A leucine on one helix of the target, a bacterial SnoaL-like domain-containing protein, lies among aromatic side chains of the starting nanobody. Charged residues flank it, and nearby a strand offers both hydrophobic side chains and backbone groups for hydrogen bonding. All structures and binding outcomes described here are computed predictions, and none is a measurement.

Target sequence: MTPTSTSDATRATVQKFLELRLAGDTAGLTALFADEVDWVLAENPGVPWIRPRSTAAECAAQFDELMEHTVPEEARASVDAFLVEGNDAVLTGHLSGTVRATGKSFEGPFALRLTVEDGRITRHHLYENSL

Starting nanobody: QVQLVESGGGMVQPGGSLRLSCAASGFTFSDEGMSWVRRAPGKGPEWVSYINDNGGLILYADSVKGRFTISRDNAKNTLYLQMNSLKPEDTALYYCARFSLGFGLYEYWGQGTQVTVSS

The predicted pose of the binder on its target:
């Protein structure tokens, strides 16, 4: 199916991103990210595995590392809104989990801004305050 | 203690309908986004549909849009999938899952319910 607008193409790419996240498909995620990605995720001294990233492989690996450092049975997320305008998408919702090393729980609202160009993600900005 | 029990599968002819149910316990169902995921023989998991905690946001995979309807009854702790216009390609083991965006893998807690579409 060929998208009929830029927003349709953006929505399709973001849905694929969510599918690959849900499947834990790191190779697929790497292929979906652009070669260089505008990546933002707030650094937190208590979670040293959150660090600057920019290549497709580095960005995709964040999700494996997140799973490695959290308790999967206690990880939760819900998406409350999925808004698309042109090349940009914003997902909002709530997330929670538990850091494996410390046993400490975190939870809070999030917003995720994704930008899509030529079927690939060029921006991934996650805004959350789970501390 | 988390349990998700899928039911409602079966054998149907192409074009038929089925309604799947997922009974949830061991967590606060009304606080969770939920998904249906399916696994066809010899294939990896395929996301089918998502519904957020209050039903205000619903998403479908392109392959099922217009044919499947996800819904939930928070008072009964139950998730549903109405499947119409079934095709042989819909043959799969269907699971309900709690949505786990940002942490990688789907949580699969039940054994699933088999849907088989053949003449």
């Amino acid at each position: 199916m060929t998208p009929t607008s830029t927003s349709d193409a953006t929505r399709a790419t973001v849905q694929k991103f969510l599918e690959l996240r849900l499947a834990g498909d790191t190779a697929g995620l790497t292929a979906l990210f652009a070669d260089e990605v505008d990546w933002v995720l707030a650094e937190n001294p208590g979670v040293p595995w959150i660090r600057p990233r920019s290549t497709a492989a580095e960005c995709a690996a964040q999700f494996d590392e997140l799973m490695e450092h959290t308790v999967p049975e206690e990880a939760r997320a819900s998406v409350d809104a999925f808004l698309v305008e042109g090349n940009d998408a914003v997902l909002t919702g709530h997330l929670s989990g538990t850091v494996r090393a410390t046993g400490k729980s975190f939870e809070g609202p999030f917003a995720l801004r994704l930008t899509v160009e030529d079927g690939r993600i060029t921006r991934h900005h996650l805004y959350e305050n789970s501390l | 203690q988390v349990q998700l029990v899928e039911s409602g599968g079966g054998m149907v002819q192409p074009g038929g309908s089925l309604r799947l149910s997922c009974a949830a316990s061991g967590f606060t169902f009304s606080d969770e986004g939920m998904s249906w995921v399916r696994r066809a023989p010899g294939k990896g998991p395929e996301w089918v549909s998502y519904i957020n905690d209050n039903g205000g946001l619903i998403l479908y995979a392109d392959s099922v849009k217009g044919r499947f309807t996800i819904s939930r009854d928070n008072a009964k702790n139950t998730l549903y999938l109405q499947m119409n216009s079934l095709k042989p390609e819909d043959t799969a083991l269907y699971y309900c899952a709690r949505f786990s965006l940002g942490f990688g893998l789907y949580e699969y807690w039940g054994q699933g319910t088999q849907v088989t579409v053949s003449s």

Numbering runs sequentially along each chain and follows no antibody scheme. The leucine is target L22, and its aromatic partners are binder W47, F99 and Y106. The binder's CDR2 lies along target V79 to F82, while CDR3 reaches target R21, L66 and M67. Each round makes replacements in the incumbent, the best binder so far.

Round 1 tries G33→L/L57→Y. G33, in CDR1, grazes target S78, and L57, in CDR2, rests against target V79, D80, A81 and F82. The result is a large predicted loss. No reliable binding arrangement emerges, and either larger side chain may crowd the strand.

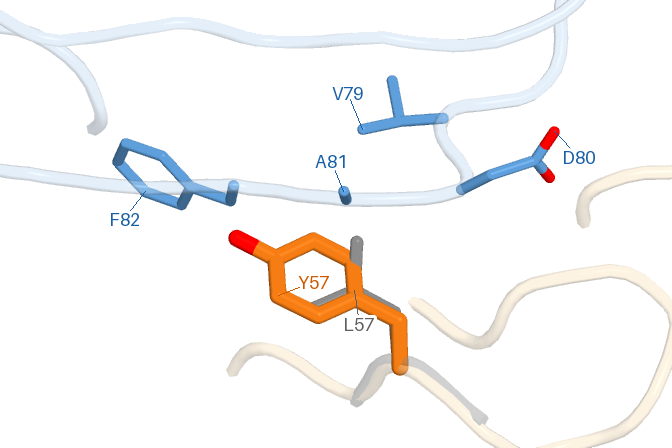
L57→Y beside target V79 to F82, laid onto the earlier pose, with the old side chain gray, the new one orange and target residues blue. Dashes in these pictures mark polar contacts in a single prediction; some don't hold up in repeat predictions, and the text doesn't count them.

Round 2 combines Y50→I/L57→F. Y50, in CDR2, lies against target V79 and hydrogen bonds to its backbone, on the same strand that L57 covers. Predicted binding is far weaker. The complex cannot be placed with confidence, perhaps through loss of the tyrosine, perhaps through added bulk at 57.

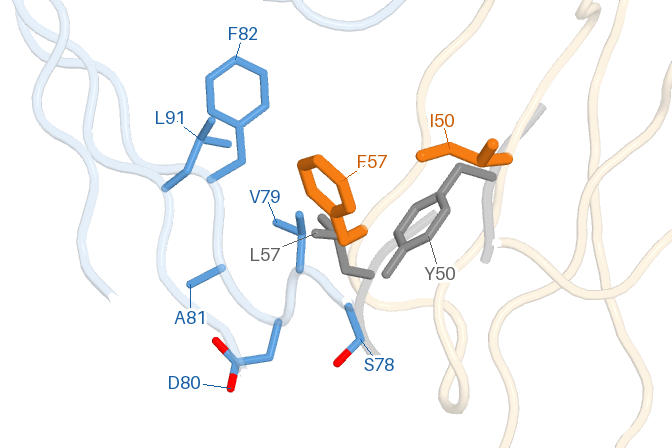
Y50→I/L57→F with target S78 to F82 and L91.

Round 3 makes E107→S in CDR3, where the glutamate skims target P72 and E73. The prediction is essentially level, and the incumbent stays. Serine only brushes target E73, suggesting that this position contributes little in the current pose.

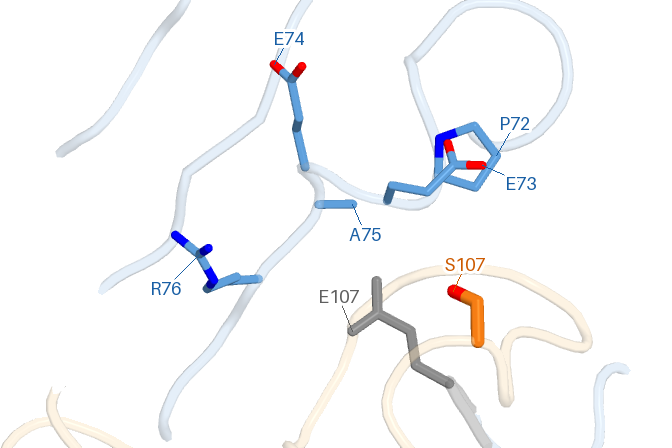
E107→S beside target P72 to R76.

Round 4 changes CDR3 glycines with G102→L/G104→L. The backbone of G102 hydrogen bonds to target R21, and G104 lightly meets target R21 and L22. The variant comes out behind in the prediction. With no dependable pose to inspect, one can only infer that a leucine crowds the helix or reshapes the loop.

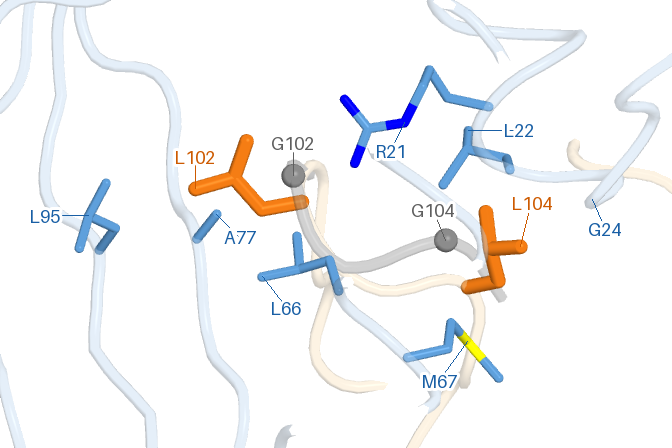
G102→L/G104→L near target R21, L22, L66 and M67.

Round 5 introduces F99→H in CDR3, where the phenyl ring sits against target L22 and V79. This brings a predicted gain, and the variant becomes the incumbent. Histidine keeps the L22 contact while the nanobody shifts: binder W47 reaches target A23, Y50 meets target L22, and L57 meets target L18. Hydrogen bonds from binder Y50 to target V79 and binder Y60 to target Q15 disappear, as does the close approach of like charges between binder D53 and target D80. The smaller, more polar ring probably permits a better seating overall.

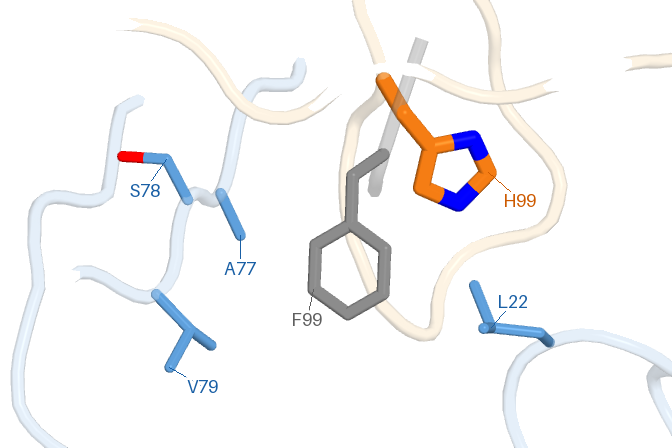
F99→H with target L22, A77, S78 and V79.

Round 6 tests G33→R, at the glycine that still grazes target S78. It falls far behind in the prediction. No credible pose remains, and since this replacement stands alone, it suggests that there is no room here for a long, charged side chain.

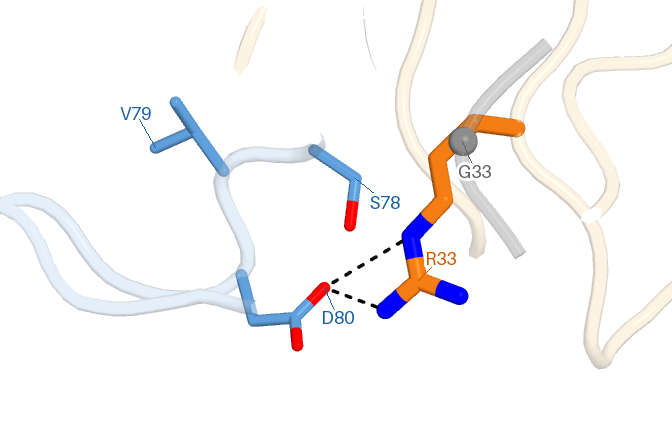
G33→R next to target S78, V79 and D80.

Round 7 pairs Y50→W/L59→V in CDR2. Y50 now leans on target L22, and L59 spans target Q15, L18, E19 and L22. Predicted binding is weaker. Tryptophan adds contact with target V79, but valine falls short of target Q15, and binder Y60 loses its backbone hydrogen bond to target E19. A looser hold on the helix may outweigh the added packing.

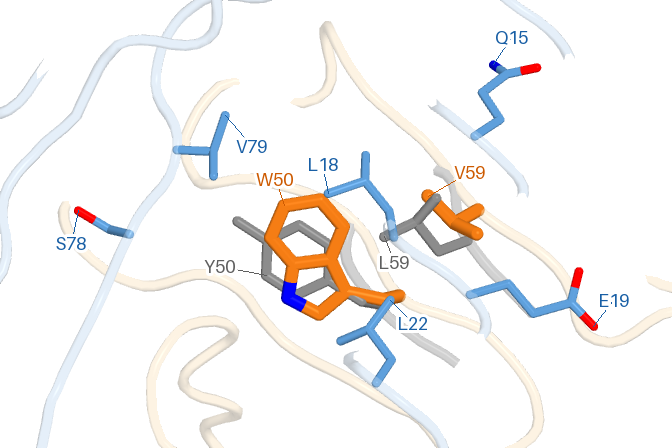
Y50→W/L59→V with target Q15, L18, E19, L22 and V79.

Round 8 applies G33→A/Y50→L, altering the glycine beside target S78 and the ring on target L22. A predicted loss follows. Leucine still touches L22, while alanine finds no steady partner. The contacts change too little to explain the result.

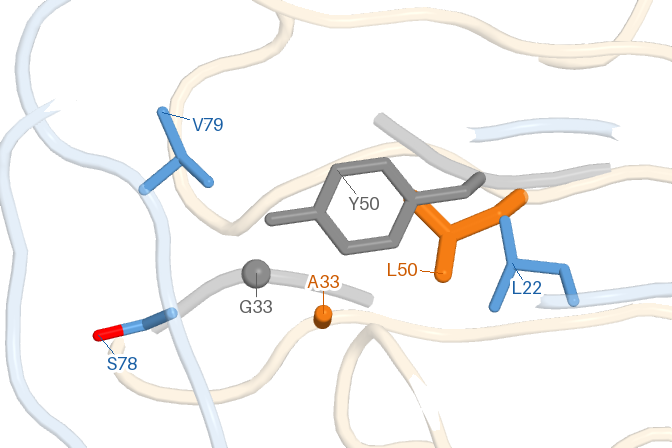
G33→A/Y50→L near target L22, S78 and V79.

Round 9 enlarges CDR3 rings with H99→W/F103→W. H99 contacts target L22, and F103 contacts target L66 and A75. The pair comes out behind in the prediction. W99 adds target A77, and W103 trades target A75 for M67. Several features of the starting pose return, including binder D53 close to target D80, so a large ring at 99 may undo the earlier shift.

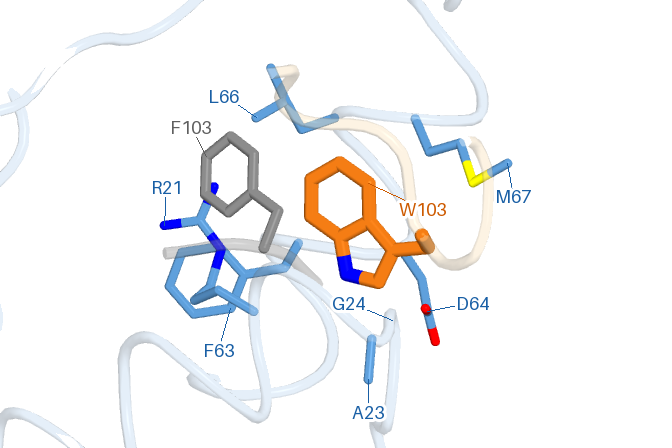
F103→W near target F63, L66 and M67, with the old binder laid onto the new pose.

Round 10 brings N52→S/G104→F. N52, in CDR2, hydrogen bonds to the backbone of target V79, and G104 just reaches target L22. Binding is predicted to weaken. Phenylalanine spreads over target R21, L22, G24 and M67, but serine makes no lasting contact and binder L57 leaves target V79. The new packing apparently fails to repay what is lost along the strand.

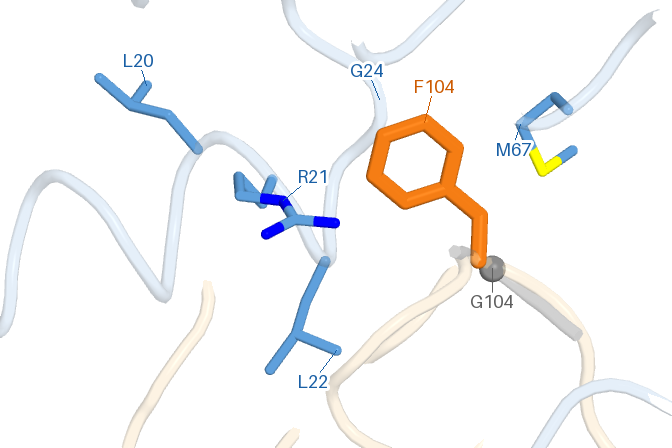
G104→F among target R21, L22, G24 and M67.

Round 11 makes Y106→Q in CDR3, where the tyrosine now scarcely meets target L22. Predicted binding is about unchanged, so the replacement is not kept. Glutamine hydrogen bonds to the backbone of target A75 and binder L101 gains target L18, while binder L105 loses target P72. These changes may cancel.

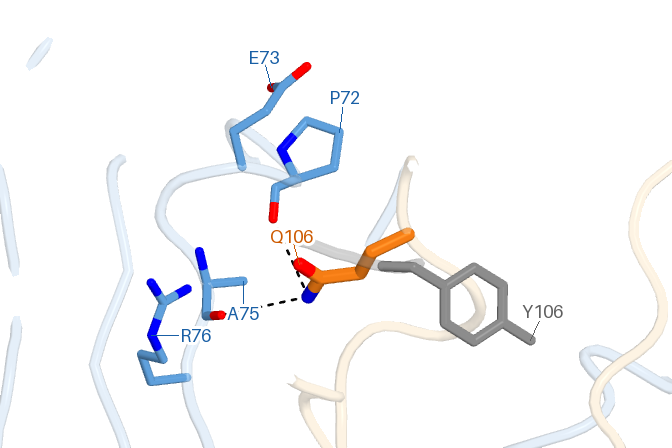
Y106→Q near target P72, E73, A75 and R76, with the old binder laid onto the new pose.

Round 12, L101→G, removes a CDR3 side chain that lies on target L22 and A77. The variant roughly ties in the prediction, and the incumbent stands. Glycine holds no steady contact, which implies that the leucine's packing adds little.

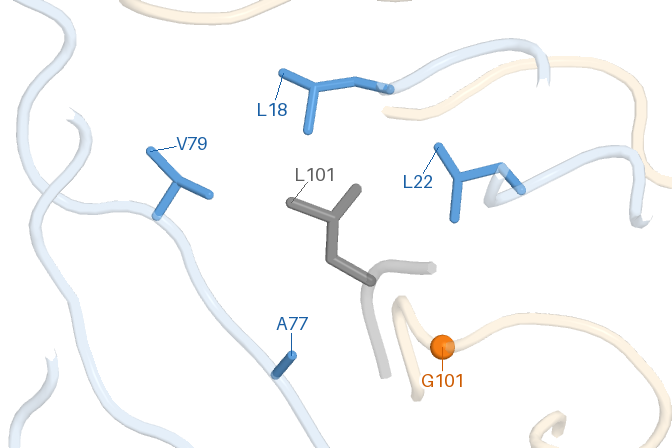
L101→G with target L18, L22, A77 and V79.

Round 13 tries Y50→F/L57→Y, with Y50 resting on target L22 and L57 on target L18, V79 and F82. The predicted loss is large. No trustworthy pose is found. Every variant with a ring at 57 has fared this way, hinting at a tight fit, although each carries a second replacement.

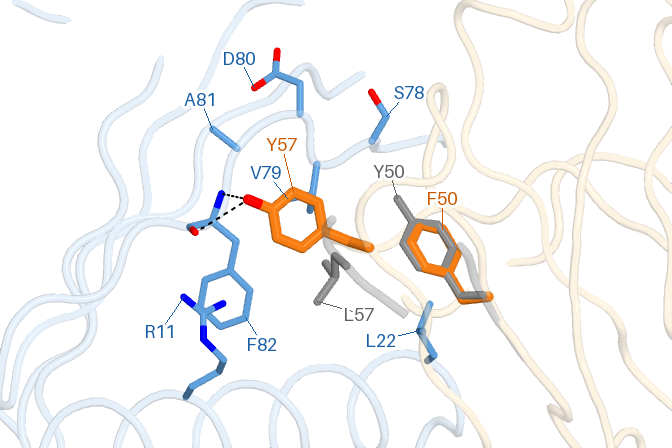
Y50→F/L57→Y with target L22 and S78 to F82.

Round 14 adds charges through L57→D/G102→K. L57 occupies the same hydrophobic patch, and G102 lightly touches target R21 and L22. Predicted binding is much weaker, again without a reliable pose. Burying a carboxylate among nonpolar groups could be costly, as could placing lysine near target R21.

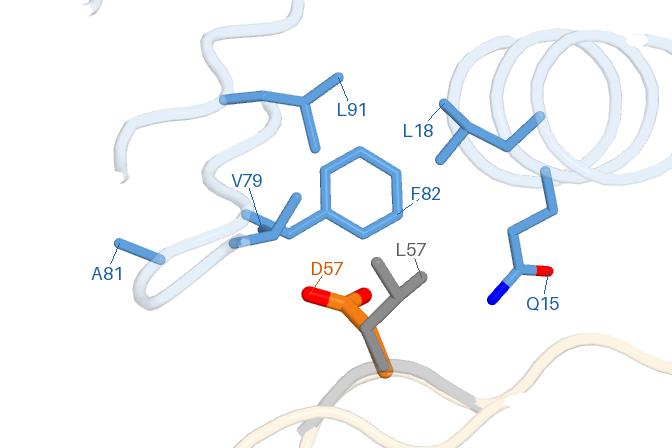
L57→D near target L18, V79 and F82, with the variant laid onto the earlier pose.

Round 15 combines I58→T/E107→S. I58, in CDR2, brushes target Q15, and E107 now forms a salt bridge with target R76. The pair comes out ahead in the prediction and is carried forward. Threonine has no steady contact, and serine settles against target E73. Binder L57 loses target L18, and binder S100 loses its hydrogen bond to the backbone of target A75. These contacts do not explain the gain, and because E107→S alone was neutral in the earlier pose, neither replacement can take the credit.

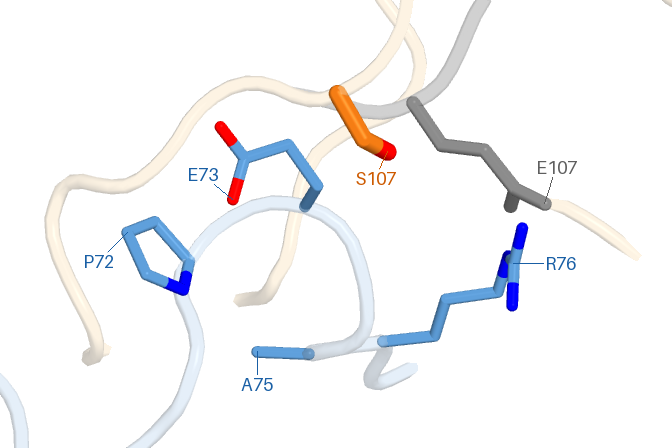
E107→S beside target P72, E73, A75 and R76.

Round 16 makes D53→N/G102→D. D53, in CDR2, skims target V79 and D80, while G102 skims target R21 and L22. Predicted binding is stronger, and both replacements are kept. Asparagine hydrogen bonds to target D80. Aspartate lies against target R21, forming a salt bridge and a backbone hydrogen bond, and binder L105 gains target T70 and A75. Better charge matching is a plausible reason, though the two contributions cannot be separated.

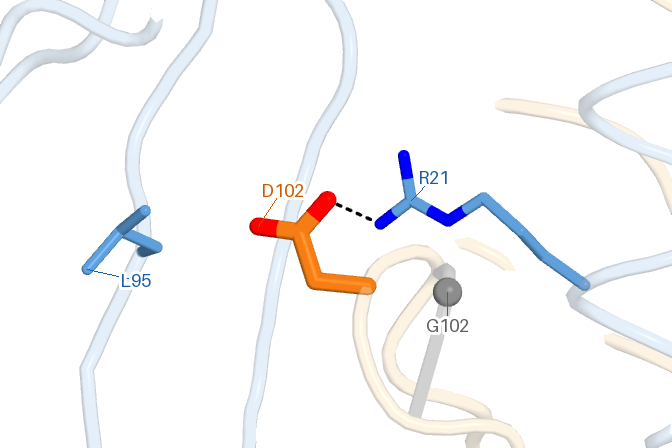
G102→D with target R21 and L95.

The best design overall carries D53→N/I58→T/F99→H/G102→D/E107→S. It comes out far ahead of the start in the prediction, with a confidently modelled interface.

Final nanobody: QVQLVESGGGMVQPGGSLRLSCAASGFTFSDEGMSWVRRAPGKGPEWVSYINNNGGLTLYADSVKGRFTISRDNAKNTLYLQMNSLKPEDTALYYCARHSLDFGLYSYWGQGTQVTVSS

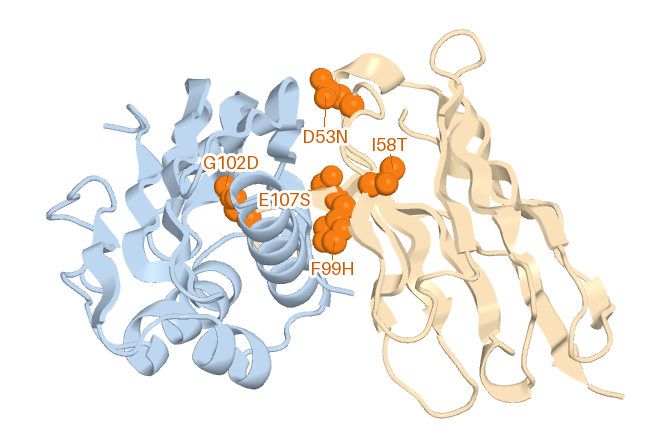
The whole final complex, with the target pale blue, the binder pale orange and side chains that differ from the start as orange spheres.

Against this target, the predictions favor a closely fitted hydrophobic center with a complementary polar rim. Binder W47, Y50, L59 and H99 cover target L22 and its helix, with histidine preferred to phenylalanine at 99. Along the strand, the favored arrangement puts an aliphatic L57 on target V79 and F82, with neutral amides at binder 52, 53 and 54 hydrogen bonding to target V79 and D80. Hydrophobic F103 and L105 cover target L66 and M67. At the rim, binder D102 and E32 pair with target R21 and R76, and binder D62 and K65 pair with target K16 and E19.

Binder positions 101, 106 and 107 tolerate the smaller residues tried. The predictions argue against arginine at binder 33, where glycine fares best. On the weaker evidence of paired replacements, they also disfavor rings or a negative charge at 57, replacing Y50, shortening N52 or L59, tryptophans at 99 and 103, leucine or lysine at 102, and bulk at 104.